# Shaping an antibody against a PadR family regulator

The target was a PadR family transcriptional regulator from Solirubrobacter.

Target sequence: MRLSLQTLKLLNAFLEAPSEPRYGLELMGHTGLKSGTIYPALHRLESEGWLRSWSEELDASEAGRPPRRLYELTPNGTAAALAAVEPFRAPPPVVLKPRPA

Starting antibody Fv: VH: QVQLVQSGAEVKKPGASVKVSCKASGYTFTSYDIHWVRQAPGQGLEWMGTIGGDLGITNYAQKFQGRVSMTRDTSTSTVYMELSSLRYEDTAVYYCARESLAGPPGGKKKRPEPFAYWGQGTLVTVSS VL: QSVLTQPASVSGSPGQSITISCTGTSSGFGSNNFLSWYQQHPGKAPKLMIYEVSNRASGVSSRFSGSKSGNTASLTISGLQAEDEADYYCFSYLSPSIQVFGGGTKLTVL

The predicted pose of the binder on its target:
């Protein structure tokens, strides 16, 4: 799967707390991405099996707000996200030689 | 108590369409996805697709892409599954089933648990 | 046709333990934990027995247990009873559009 820089930012946000379900408004605040970017990325990641989502169990009248859509990395998604972000998070191992220009 | 009550049995000719309803009660309809699963006589269970209660987002098994349509009406807490271009092999019992959430009470730590609640099934017979 | 393979039938005597296998061939099945088991008696809707590999659904006897190793999940029923005679299906979620049942296993209690 080909990933944009915006999608990589989103994956990093999930990897900060991989066992914590997240919702769109929270992720927008964390990443600085706008709704027109973040929701297509969430849906694409879910269609690939990297995320799973569900509606929060909530009595909206009692809580004073609507239920939120919660997203979480799947076990497969965690492995794939770690692999995808590795070139941008850690320096390459010393045994790897960059190619000369 | 959670209940899923389906429409009655149907007999259809090949090439026709069928629309099965599933009326949900005993829970907040928009908080849970509904799945459709069918079972041909003497055969196993076959997953057909899912519709979300909140936004009505659908996901269909590839086998049924182009022939299945799932919709919902939040005002009546009812989900519909329509299967078009019917063939003899579409003869089956069609079930709606709801995901549940499992985990500690309250908060967002609950996660989907598949197919805890099932409708009674709707027999659709395709014959000449 | 199913990407989850189950034996067509298994049998056991009352009081014995039996195991029903569910083997996946799809990429990602081995590391995924979205695996559930359903019991179906003739003429009835399926009943959820086990979810997320090993968690018993509410009201399910402790005689039922689940496990998974590599690409094979197992449902074990100890202390077999006559009412355990039923069809058993595994189910797995891989993505919103790829959700599959196994072919089913008929359990006969002799």
């Amino acid at each position: 799967m080909r990933l944009s820089l915006q999608t990589l930012k989103l994956l990093n946000a999930f990897l900060e707390a991989p066992s914590e379900p997240r919702y769109g408004l929270e992720l927008m605040g964390h990443t600085g991405l706008k709704s027109g970017t973040i929701y297509p990325a969430l849906h694409r990641l879910e269609s690939e099996g990297w995320l799973r989502s569900w509606s929060e169990e909530l009595d909206a009248s009692e809580a004073g707000r609507p239920p939120r859509r919660l997203y979480e990395l799947t076990p497969n998604g965690t492995a794939a996200a770690l692999a995808a972000v590795e070139p941008f998070r850690a320096p390459p191992p010393v045994v790897l030689k960059p190619r000369p220009a | 108590q959670v209940q899923l009550v389906q429409s009655g049995a149907e007999v259809k000719k090949p090439g026709a369409s069928v629309k099965v309803s599933c009326k949900a009660s005993g829970y907040t309809f928009t908080s849970y996805d509904i799945h459709w699963v069918r079972q041909a006589p003497g055969q196993g269970l076959e997953w057909m697709g899912t519709i979300g209660g909140d936004l009505g987002i659908t996901n269909y098994a590839q086998k049924f892409q182009g022939r299945v349509s799932m919709t919902r009406d939040t005002s009546t807490s009812t989900v519909y599954m329509e299967l078009s271009s019917l063939r003899y092999e579409d003869t089956a019992v069609y079930y709606c089933a709801r995901e549940s959430l499992a985990g500690p009470p309250g908060g967002k730590k609950k996660r989907p648990e598949p197919f805890a609640y099932w409708g009674q099934g709707t027999l659709v017979t395709v014959s000449s | 046709q199913s990407v989850l393979t189950q034996p067509a039938s298994v049998s056991g005597s009352p009081g014995q333990s039996i195991t029903i296998s569910c083997t996946g061939t799809s990429s990602g099945f081995g590391s995924n934990n979205f695996l559930s088991w359903y019991q179906q008696h003739p003429g009835k809707a399926p009943k959820l027995m086990i979810y997320e590999v090993s968690n018993r659904a509410s009201g399910v006897s402790s005689r039922f247990s689940g496990s998974k190793s590599g690409n094979t999940a197992s449902l074990t029923i100890s202390g077999l009873q006559a009412e355990d005679e039923a069809d058993y299906y595994c189910f797995s979620y891989l993505s919103p559009s790829i959700q599959v049942f196994g072919g089913g296993t008929k359990l006969t209690v002799l």

Nothing here was measured in an experiment; the structures and binding effects are all computational predictions.

## Around R69, N76 and E57

The first variant combined H:D54->M and L:S95->E. (H: and L: mark the antibody's heavy and light chains, each numbered sequentially; target residues have no prefix.) H:D54, in CDR-H2, had a hydrogen bond to S55 and a salt bridge with R69, while L:S95, in CDR-L3, only grazed E46, S47 and G49. Predicted binding was greatly diminished, so the starting design remained the parent, the best design so far. The variant could not be placed reliably on the target. Methionine cannot pair with arginine as aspartate does, and the new glutamate may have been repelled by E46, so either change could have been responsible.

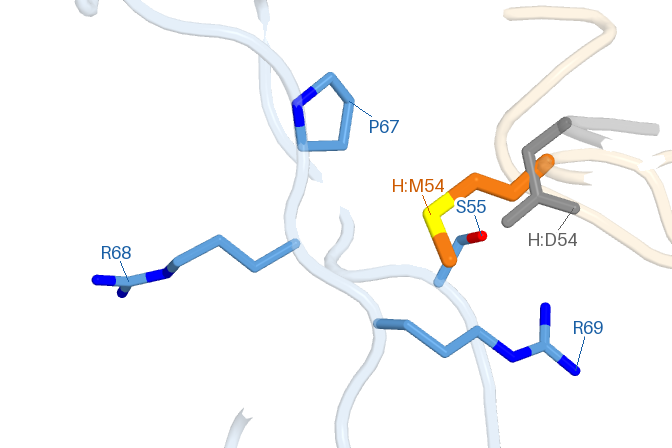
H:D54->M overlaid on the parent's pose near S55, P67, R68 and R69, with the old side chain gray, the new one orange and target residues blue. Dashes in these pictures mark polar contacts in a single prediction; only those that persist from model to model count as bonds in the text.

L:S31->G removed a CDR-L1 side chain that brushed P75 and N76. This variant was expected to bind more tightly, and it became the parent. Glycine made the same faint contacts, which left the gain unexplained, though its backbone freedom may have helped the loop settle.

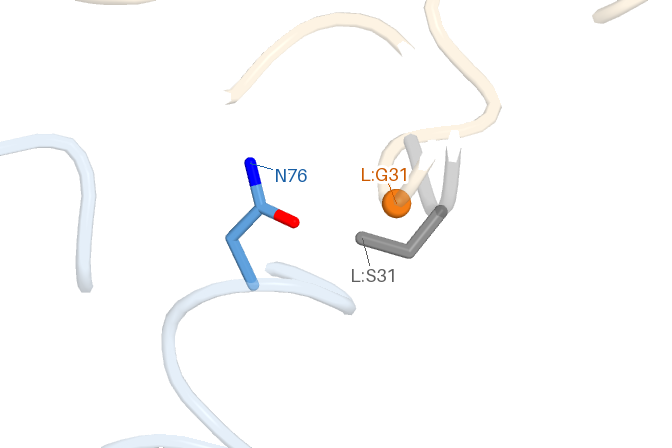
L:S31->G beside the target's N76.

On the heavy chain, H:S31->D replaced a CDR-H1 serine in light contact with S55, E56 and P67. With this change, the complex was predicted to be far less stable. The aspartate found no lasting partner, the antibody shifted, and L:N32 lost the hydrogen bonds and packing it had with N76 in the parent. A negative charge was probably unwelcome so near the acidic E56 and E57.

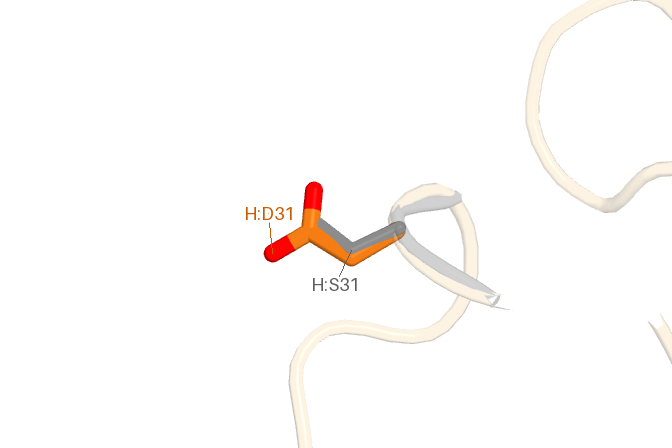
H:S31->D, with parent and variant superimposed.

The next variant carried H:K110->N, L:G31->S and L:P96->H. In the parent, H:K110 of CDR-H3 formed a salt bridge with E57, L:G31 skimmed P75 and N76, and L:P96 of CDR-L3 rested against the helical residues E46 and S47. Computed binding fell sharply. In an altered pose, H:N110 made a backbone hydrogen bond to W54, L:S31 brushed S19 and T78, and L:H96 lay against G49. Hydrogen bonds to E57 and N76 disappeared, and although H:K108 gained contacts, H:R111 came close to the similarly charged R52. Losing the salt bridge plausibly hurt, as did undoing the helpful glycine.

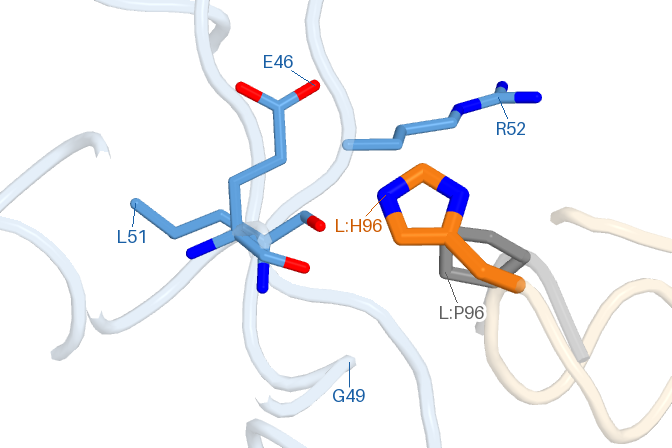
L:P96->H in superimposed designs, with E46, G49, L51 and R52.

H:S31->D then returned alongside L:P96->N, replacing the serine near S55, E56 and P67 and the proline against E46 and S47. One would have expected much weaker binding from this variant than from the parent. The antibody moved again: L:N96 hydrogen-bonded to the backbone of L51, H:D31 had no steady contact, and CDR-L1 lost its hydrogen bonds to N76. Since the aspartate alone had caused a large setback, this said little about the asparagine.

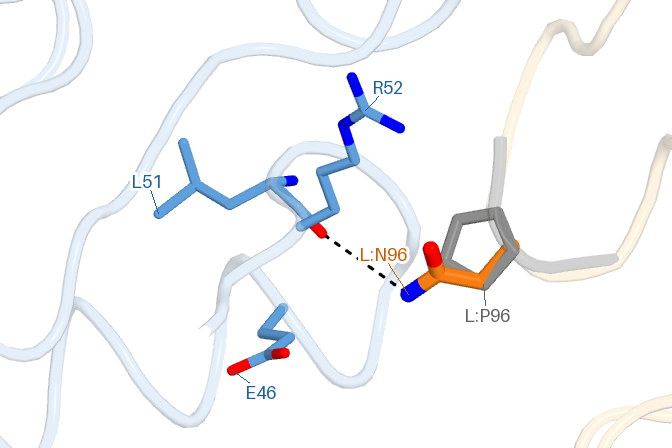
L:P96->N in superimposed designs, near E46, L51 and R52.

## The helices at N76 and H43

L:N32->S shortened a CDR-L1 residue that nestled against N76 and hydrogen-bonded to both its backbone and its side chain. Once the binder carried serine there, the modelled complex was less stable. L:S32 hardly reached N76, and new packing between L:N33 and P75 did not compensate. Asparagine's amide can donate and accept hydrogen bonds through separate atoms, and the shorter hydroxyl probably could not span the same partners.

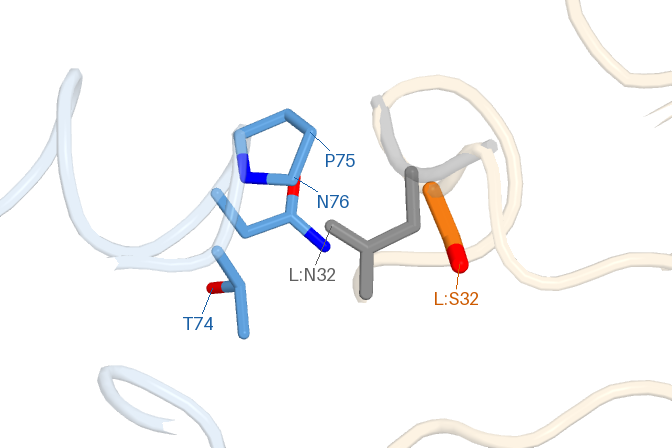
L:N32->S next to T74, P75 and N76.

Another variant paired H:I57->K with L:P96->N. The isoleucine, in CDR-H2, had no consistent contact with the target, and the proline leaned on E46 and S47. Predicted binding was enhanced, and both changes passed into the new parent. H:K57 hydrogen-bonded to H43, while L:N96 kept the proline's packing and added a backbone-to-backbone hydrogen bond with E46. CDR-H1 also engaged more closely, with H:T30 bonding to S55 and H:S31 contacting E57 and the backbone of L58. Lysine's long polar reach may have helped, as may the backbone NH that proline lacks, but neither change was tested alone.

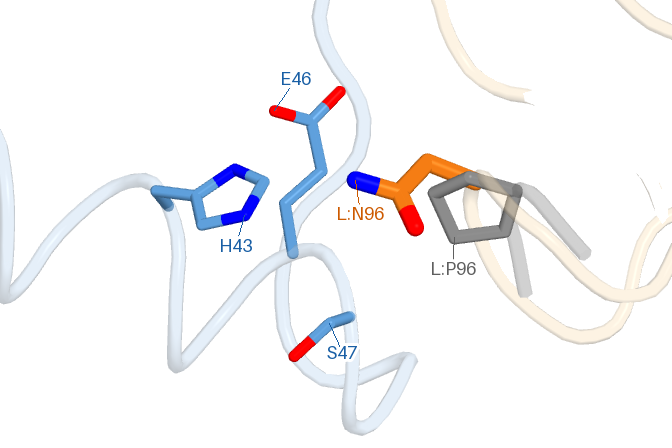
L:P96->N alongside H43, E46 and S47.

## The strands bearing R52, W54 and R69

H:G52->D and L:L94->N altered two marginal contacts, a CDR-H2 glycine just touching R69 and a CDR-L3 leucine just touching G49. The variant was expected to bind far more weakly than the parent. No dependable pose emerged, so contacts could not explain the result. Placing an acid near a target arginine was evidently no guarantee of a gain, though the light-chain change may have done the damage.

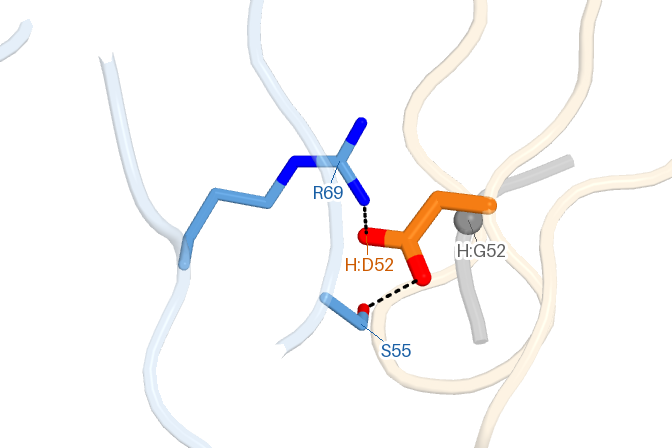
H:G52->D near S55 and R69.

H:P112->L came with L:E52->D. The CDR-H3 proline sat against R52 and W54, and the CDR-L2 glutamate made glancing contact with R52. With both changes, the predicted complex was much less stable, and its arrangement was uncertain. Proline offers a compact ring and restrains the backbone, so leucine may have spoiled both the fit and the loop's shape. Shortening the glutamate could also have contributed.

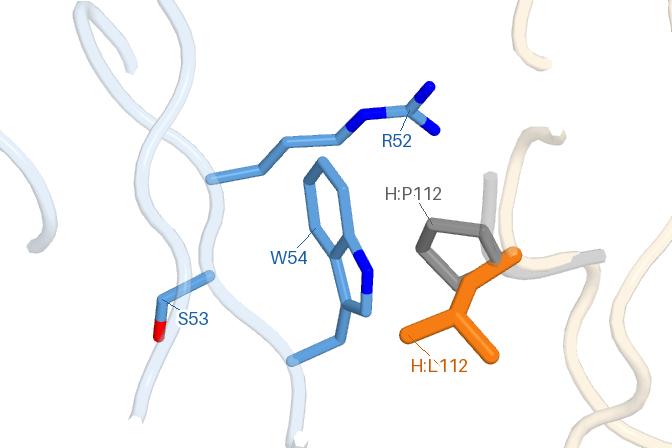
H:P112->L overlaid on the parent's pose, with R52, S53 and W54.

L:F34->G removed a CDR-L1 aromatic ring that lay across R52, T74 and P75. Computed binding was greatly reduced. Glycine held no steady contact, and the losses spread to the heavy chain: H:S31 no longer packed against E57, H:K110 lost its salt bridge to E57, and H:R111 left P21. The ring probably both covered this patch and helped position the rest of the antibody.

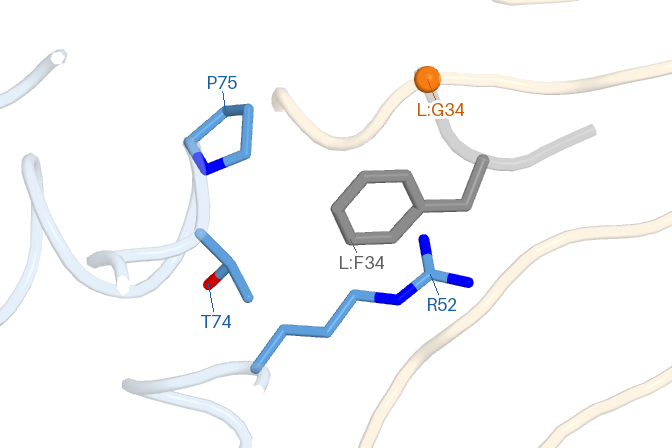
L:F34->G facing R52, T74 and P75.

## The acidic loop at E56 and E57

H:S31->D was next combined with L:G31->S. In this parent, H:S31 hydrogen-bonded to the backbones of E56 and L58 and pressed against E57, while L:G31 still grazed P75 and N76. One would have expected this variant to hold the target far more loosely. Neither new residue kept a steady contact, the antibody shifted, and H:T30 and H:Y32 lost their holds on S55 and E57, respectively. Every variant with H:D31 had now changed pose, consistent with repulsion from the acidic loop.

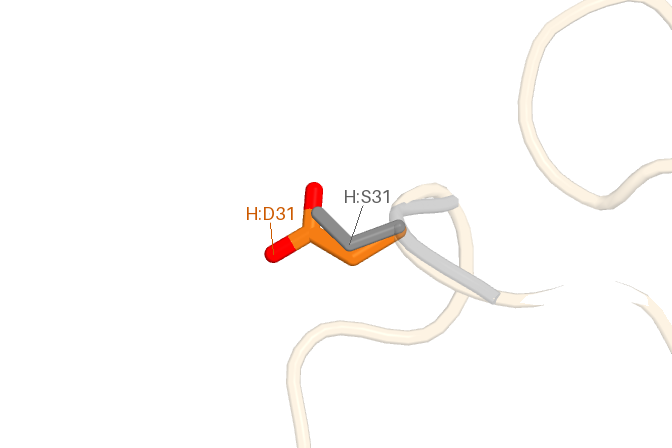
H:S31->D in an overlay of the two designs.

H:L101->G, H:P112->L and L:N96->D arrived together. The CDR-H3 leucine had covered W54 and E57, the proline had met R52 and W54, and the asparagine had rested on E46 and S47 with a backbone bond to E46. Given these changes, the complex was computed to be far less stable. It had no trustworthy pose. Disturbing two contacts with W54 while setting an acid beside E46 offered several likely causes, which could not be separated.

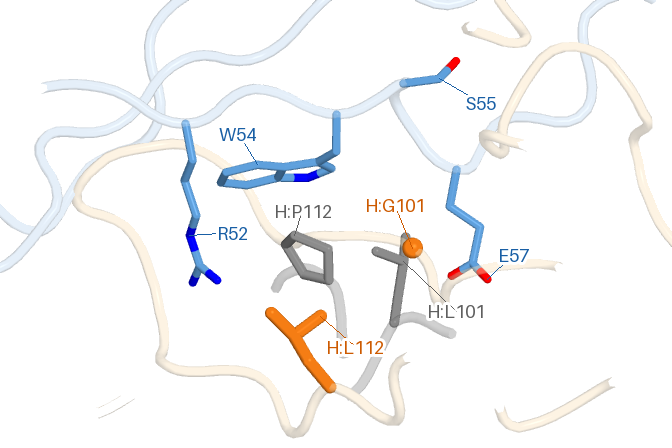
H:P112->L and H:L101->G overlaid on the parent's pose, around R52, W54, S55 and E57.

The following variant carried H:S31->T, H:G52->Q and H:P114->G. The serine had contacted E57 and the backbone on either side, the glycine had only brushed R69, and the CDR-H3 proline had no regular target contact. Predicted binding improved, and this variant became the parent. H:T31 kept the packing against E57 without the serine's hydrogen bonds, H:Q52 lay against R69, and H:G114 still had no steady partner.

CDR-H3 gained a salt bridge from H:E99 to R52, a hydrogen bond from H:K108 to the backbone of P21, and a backbone hydrogen bond from H:K110 to W54. In exchange, the links from H:T30 to S55, H:K109 to E20 and L:Y93 to L51 were lost. Glutamine may have filled spare room while glycine let CDR-H3 resettle, but the credit belonged to the set.

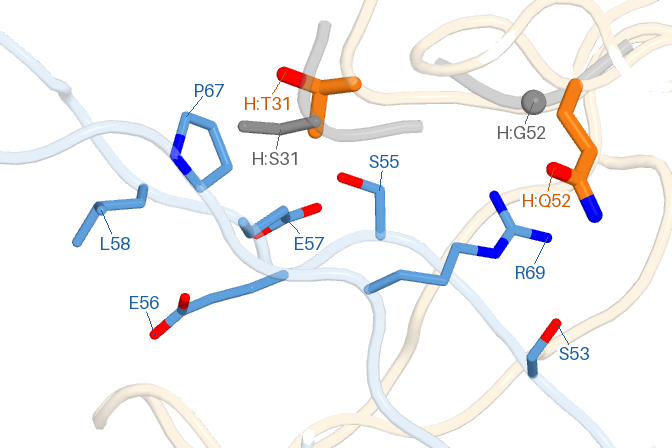
H:S31->T and H:G52->Q, with target residues including S55, E56, E57, L58 and R69.

## The surface around W54

H:Y32->D, H:R111->K and L:Y93->E changed three different loops. H:Y32 had packed against E57 and hydrogen-bonded to it, and L:Y93 had leaned on R52. H:R111 had touched P21, W54 and E72, with a salt bridge to E72 and a hydrogen bond to the backbone of S19. The variant was expected to bind more weakly than its parent. Lysine reproduced all of those arginine contacts, whereas neither new acid engaged the target. R52 gained a salt bridge with L:E52 but lost the one with H:E99. The missing tyrosines therefore seemed the likelier cause.

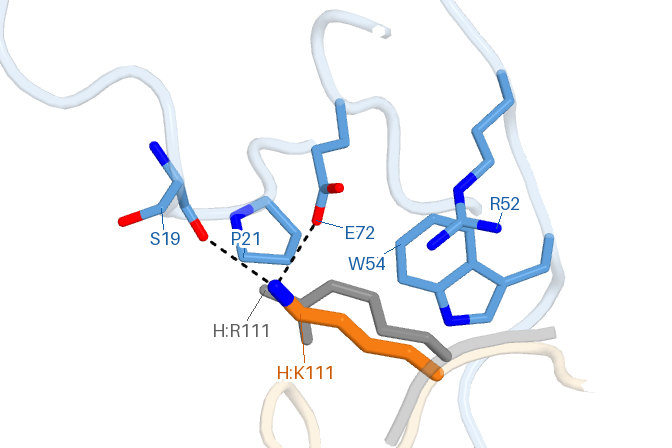
H:R111->K among S19, P21, R52, W54 and E72.

H:L101->G, at the leucine covering W54 and E57, was then paired with L:N33->T, at a CDR-L1 residue that skimmed P75. With this pair in place, the modelled complex lost stability. L:T33 packed against P75 and the target's terminal A101, but H:G101 made no lasting contact, and H:K108 came away from P21 and Y23. The lost CDR-H3 packing probably outweighed anything the threonine added.

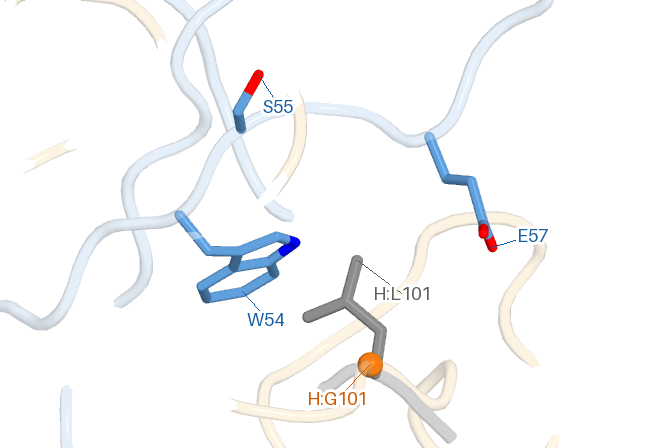
H:L101->G beside W54, S55 and E57.

H:L101->P changed the same leucine, this time with H:K57->I, which reverted the lysine resting on H43. Predicted binding was diminished. Proline retained contact with E57 but not W54, and isoleucine scarcely reached H43. CDR-L3 picked up contacts with L51 and S47, while H:K108 and H:R111 each lost one with P21. Leucine's reach to the tryptophan again looked useful, although the reversion may have shared the blame.

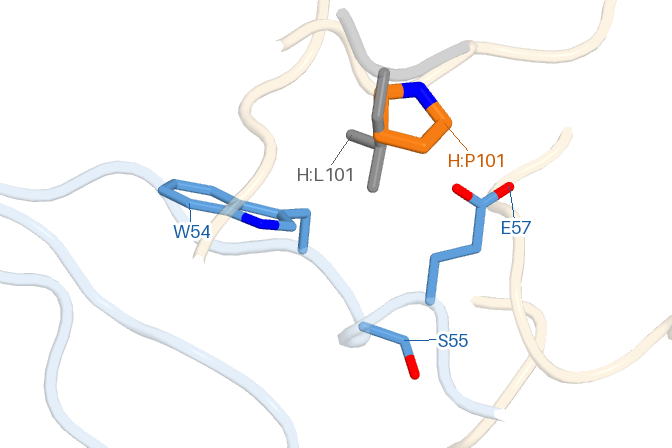
H:L101->P near W54, S55 and E57.

H:G107->R, H:P112->M and L:N33->Y each introduced a larger side chain. The glycine had been loosely beside E56, the proline against R52 and W54, and the asparagine at the edge of P75. One would have expected much weaker binding than from the parent. Methionine still met R52 and W54, and tyrosine lay on P75, but arginine found no steady partner, and H:K108 lost its grip on P21 and Y23. Replacing a glycine and a proline may have reshaped CDR-H3 even though local packing survived.

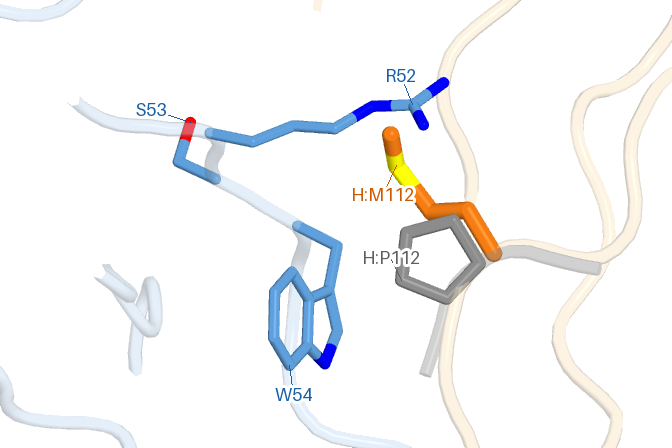
H:P112->M against R52, S53 and W54.

## R69 and the E46 helix

H:D33->E lengthened a CDR-H1 acid that formed a salt bridge with R69, and L:N96->L replaced the asparagine on E46 and S47. With these changes, the complex was predicted to be far less stable. Both new residues met R52 instead, the glutamate through a salt bridge and the leucine through packing. The antibody shifted, gaining light-chain contacts at T74 and P75 while CDR-H2 lost its packing against R69, S55 and H43. The original pose may have depended on the shorter acid, the polar asparagine or both.

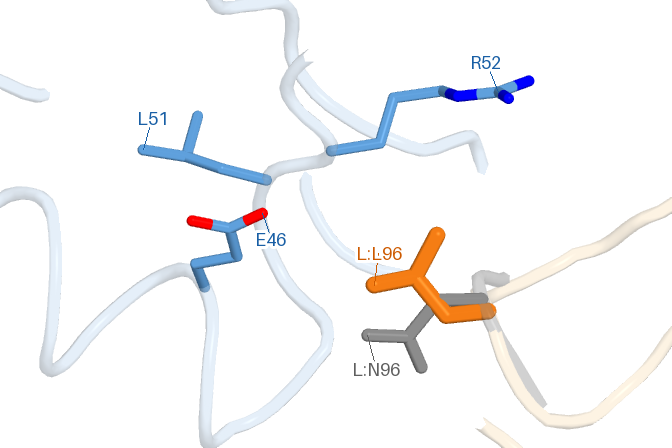
L:N96->L in superimposed designs, with E46, L51 and R52.

## The whole interface

The best design overall was the variant that introduced H:S31->T, H:G52->Q and H:P114->G, having inherited L:S31->G, H:I57->K and L:P96->N. It was predicted to bind far better than the starting antibody, with a confidently modelled interface.

Final sequence: VH: QVQLVQSGAEVKKPGASVKVSCKASGYTFTTYDIHWVRQAPGQGLEWMGTIQGDLGKTNYAQKFQGRVSMTRDTSTSTVYMELSSLRYEDTAVYYCARESLAGPPGGKKKRPEGFAYWGQGTLVTVSS VL: QSVLTQPASVSGSPGQSITISCTGTSSGFGGNNFLSWYQQHPGKAPKLMIYEVSNRASGVSSRFSGSKSGNTASLTISGLQAEDEADYYCFSYLSNSIQVFGGGTKLTVL

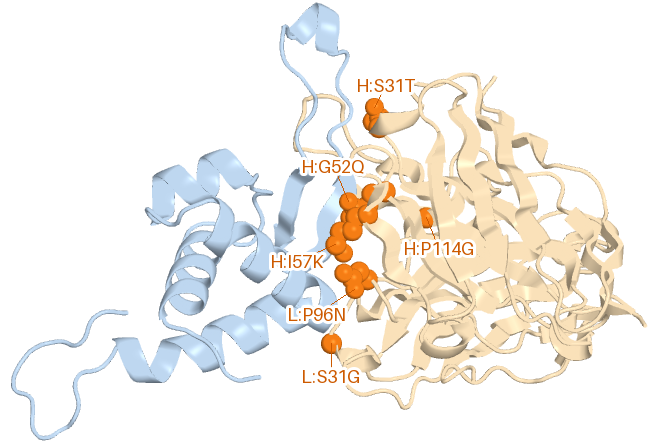
The final complex, with the target pale blue, the binder pale orange and the side chains that differ from the start as orange spheres.

The predictions favored nonpolar packing over the strand bearing R52 and W54: leucine at H:101, proline at H:112, and aromatic rings at L:34 and L:93. Of these, only L:F34 was tested alone. Around that center they favored complementary charges, with H:D33 and H:D54 facing R69, H:E99 facing R52, and H:K108, H:K110 and H:R111 facing E26, E57 and E72, respectively.

At the edges, the clearest preferences were for asparagine at L:32 to hydrogen-bond with N76, and glycine beside it at L:31. Combined changes also supported H:Y32 and a small neutral residue at H:31 against E57, glutamine at H:52 against R69, lysine at H:57 against H43, and asparagine at L:96 against E46 and S47.

The predictions argued against an acid at H:31, against stripping side chains from the central patch, and, less directly, against putting bulkier residues in place of H:P112. Fresh contacts elsewhere did not rescue any variant that pulled the antibody out of its pose.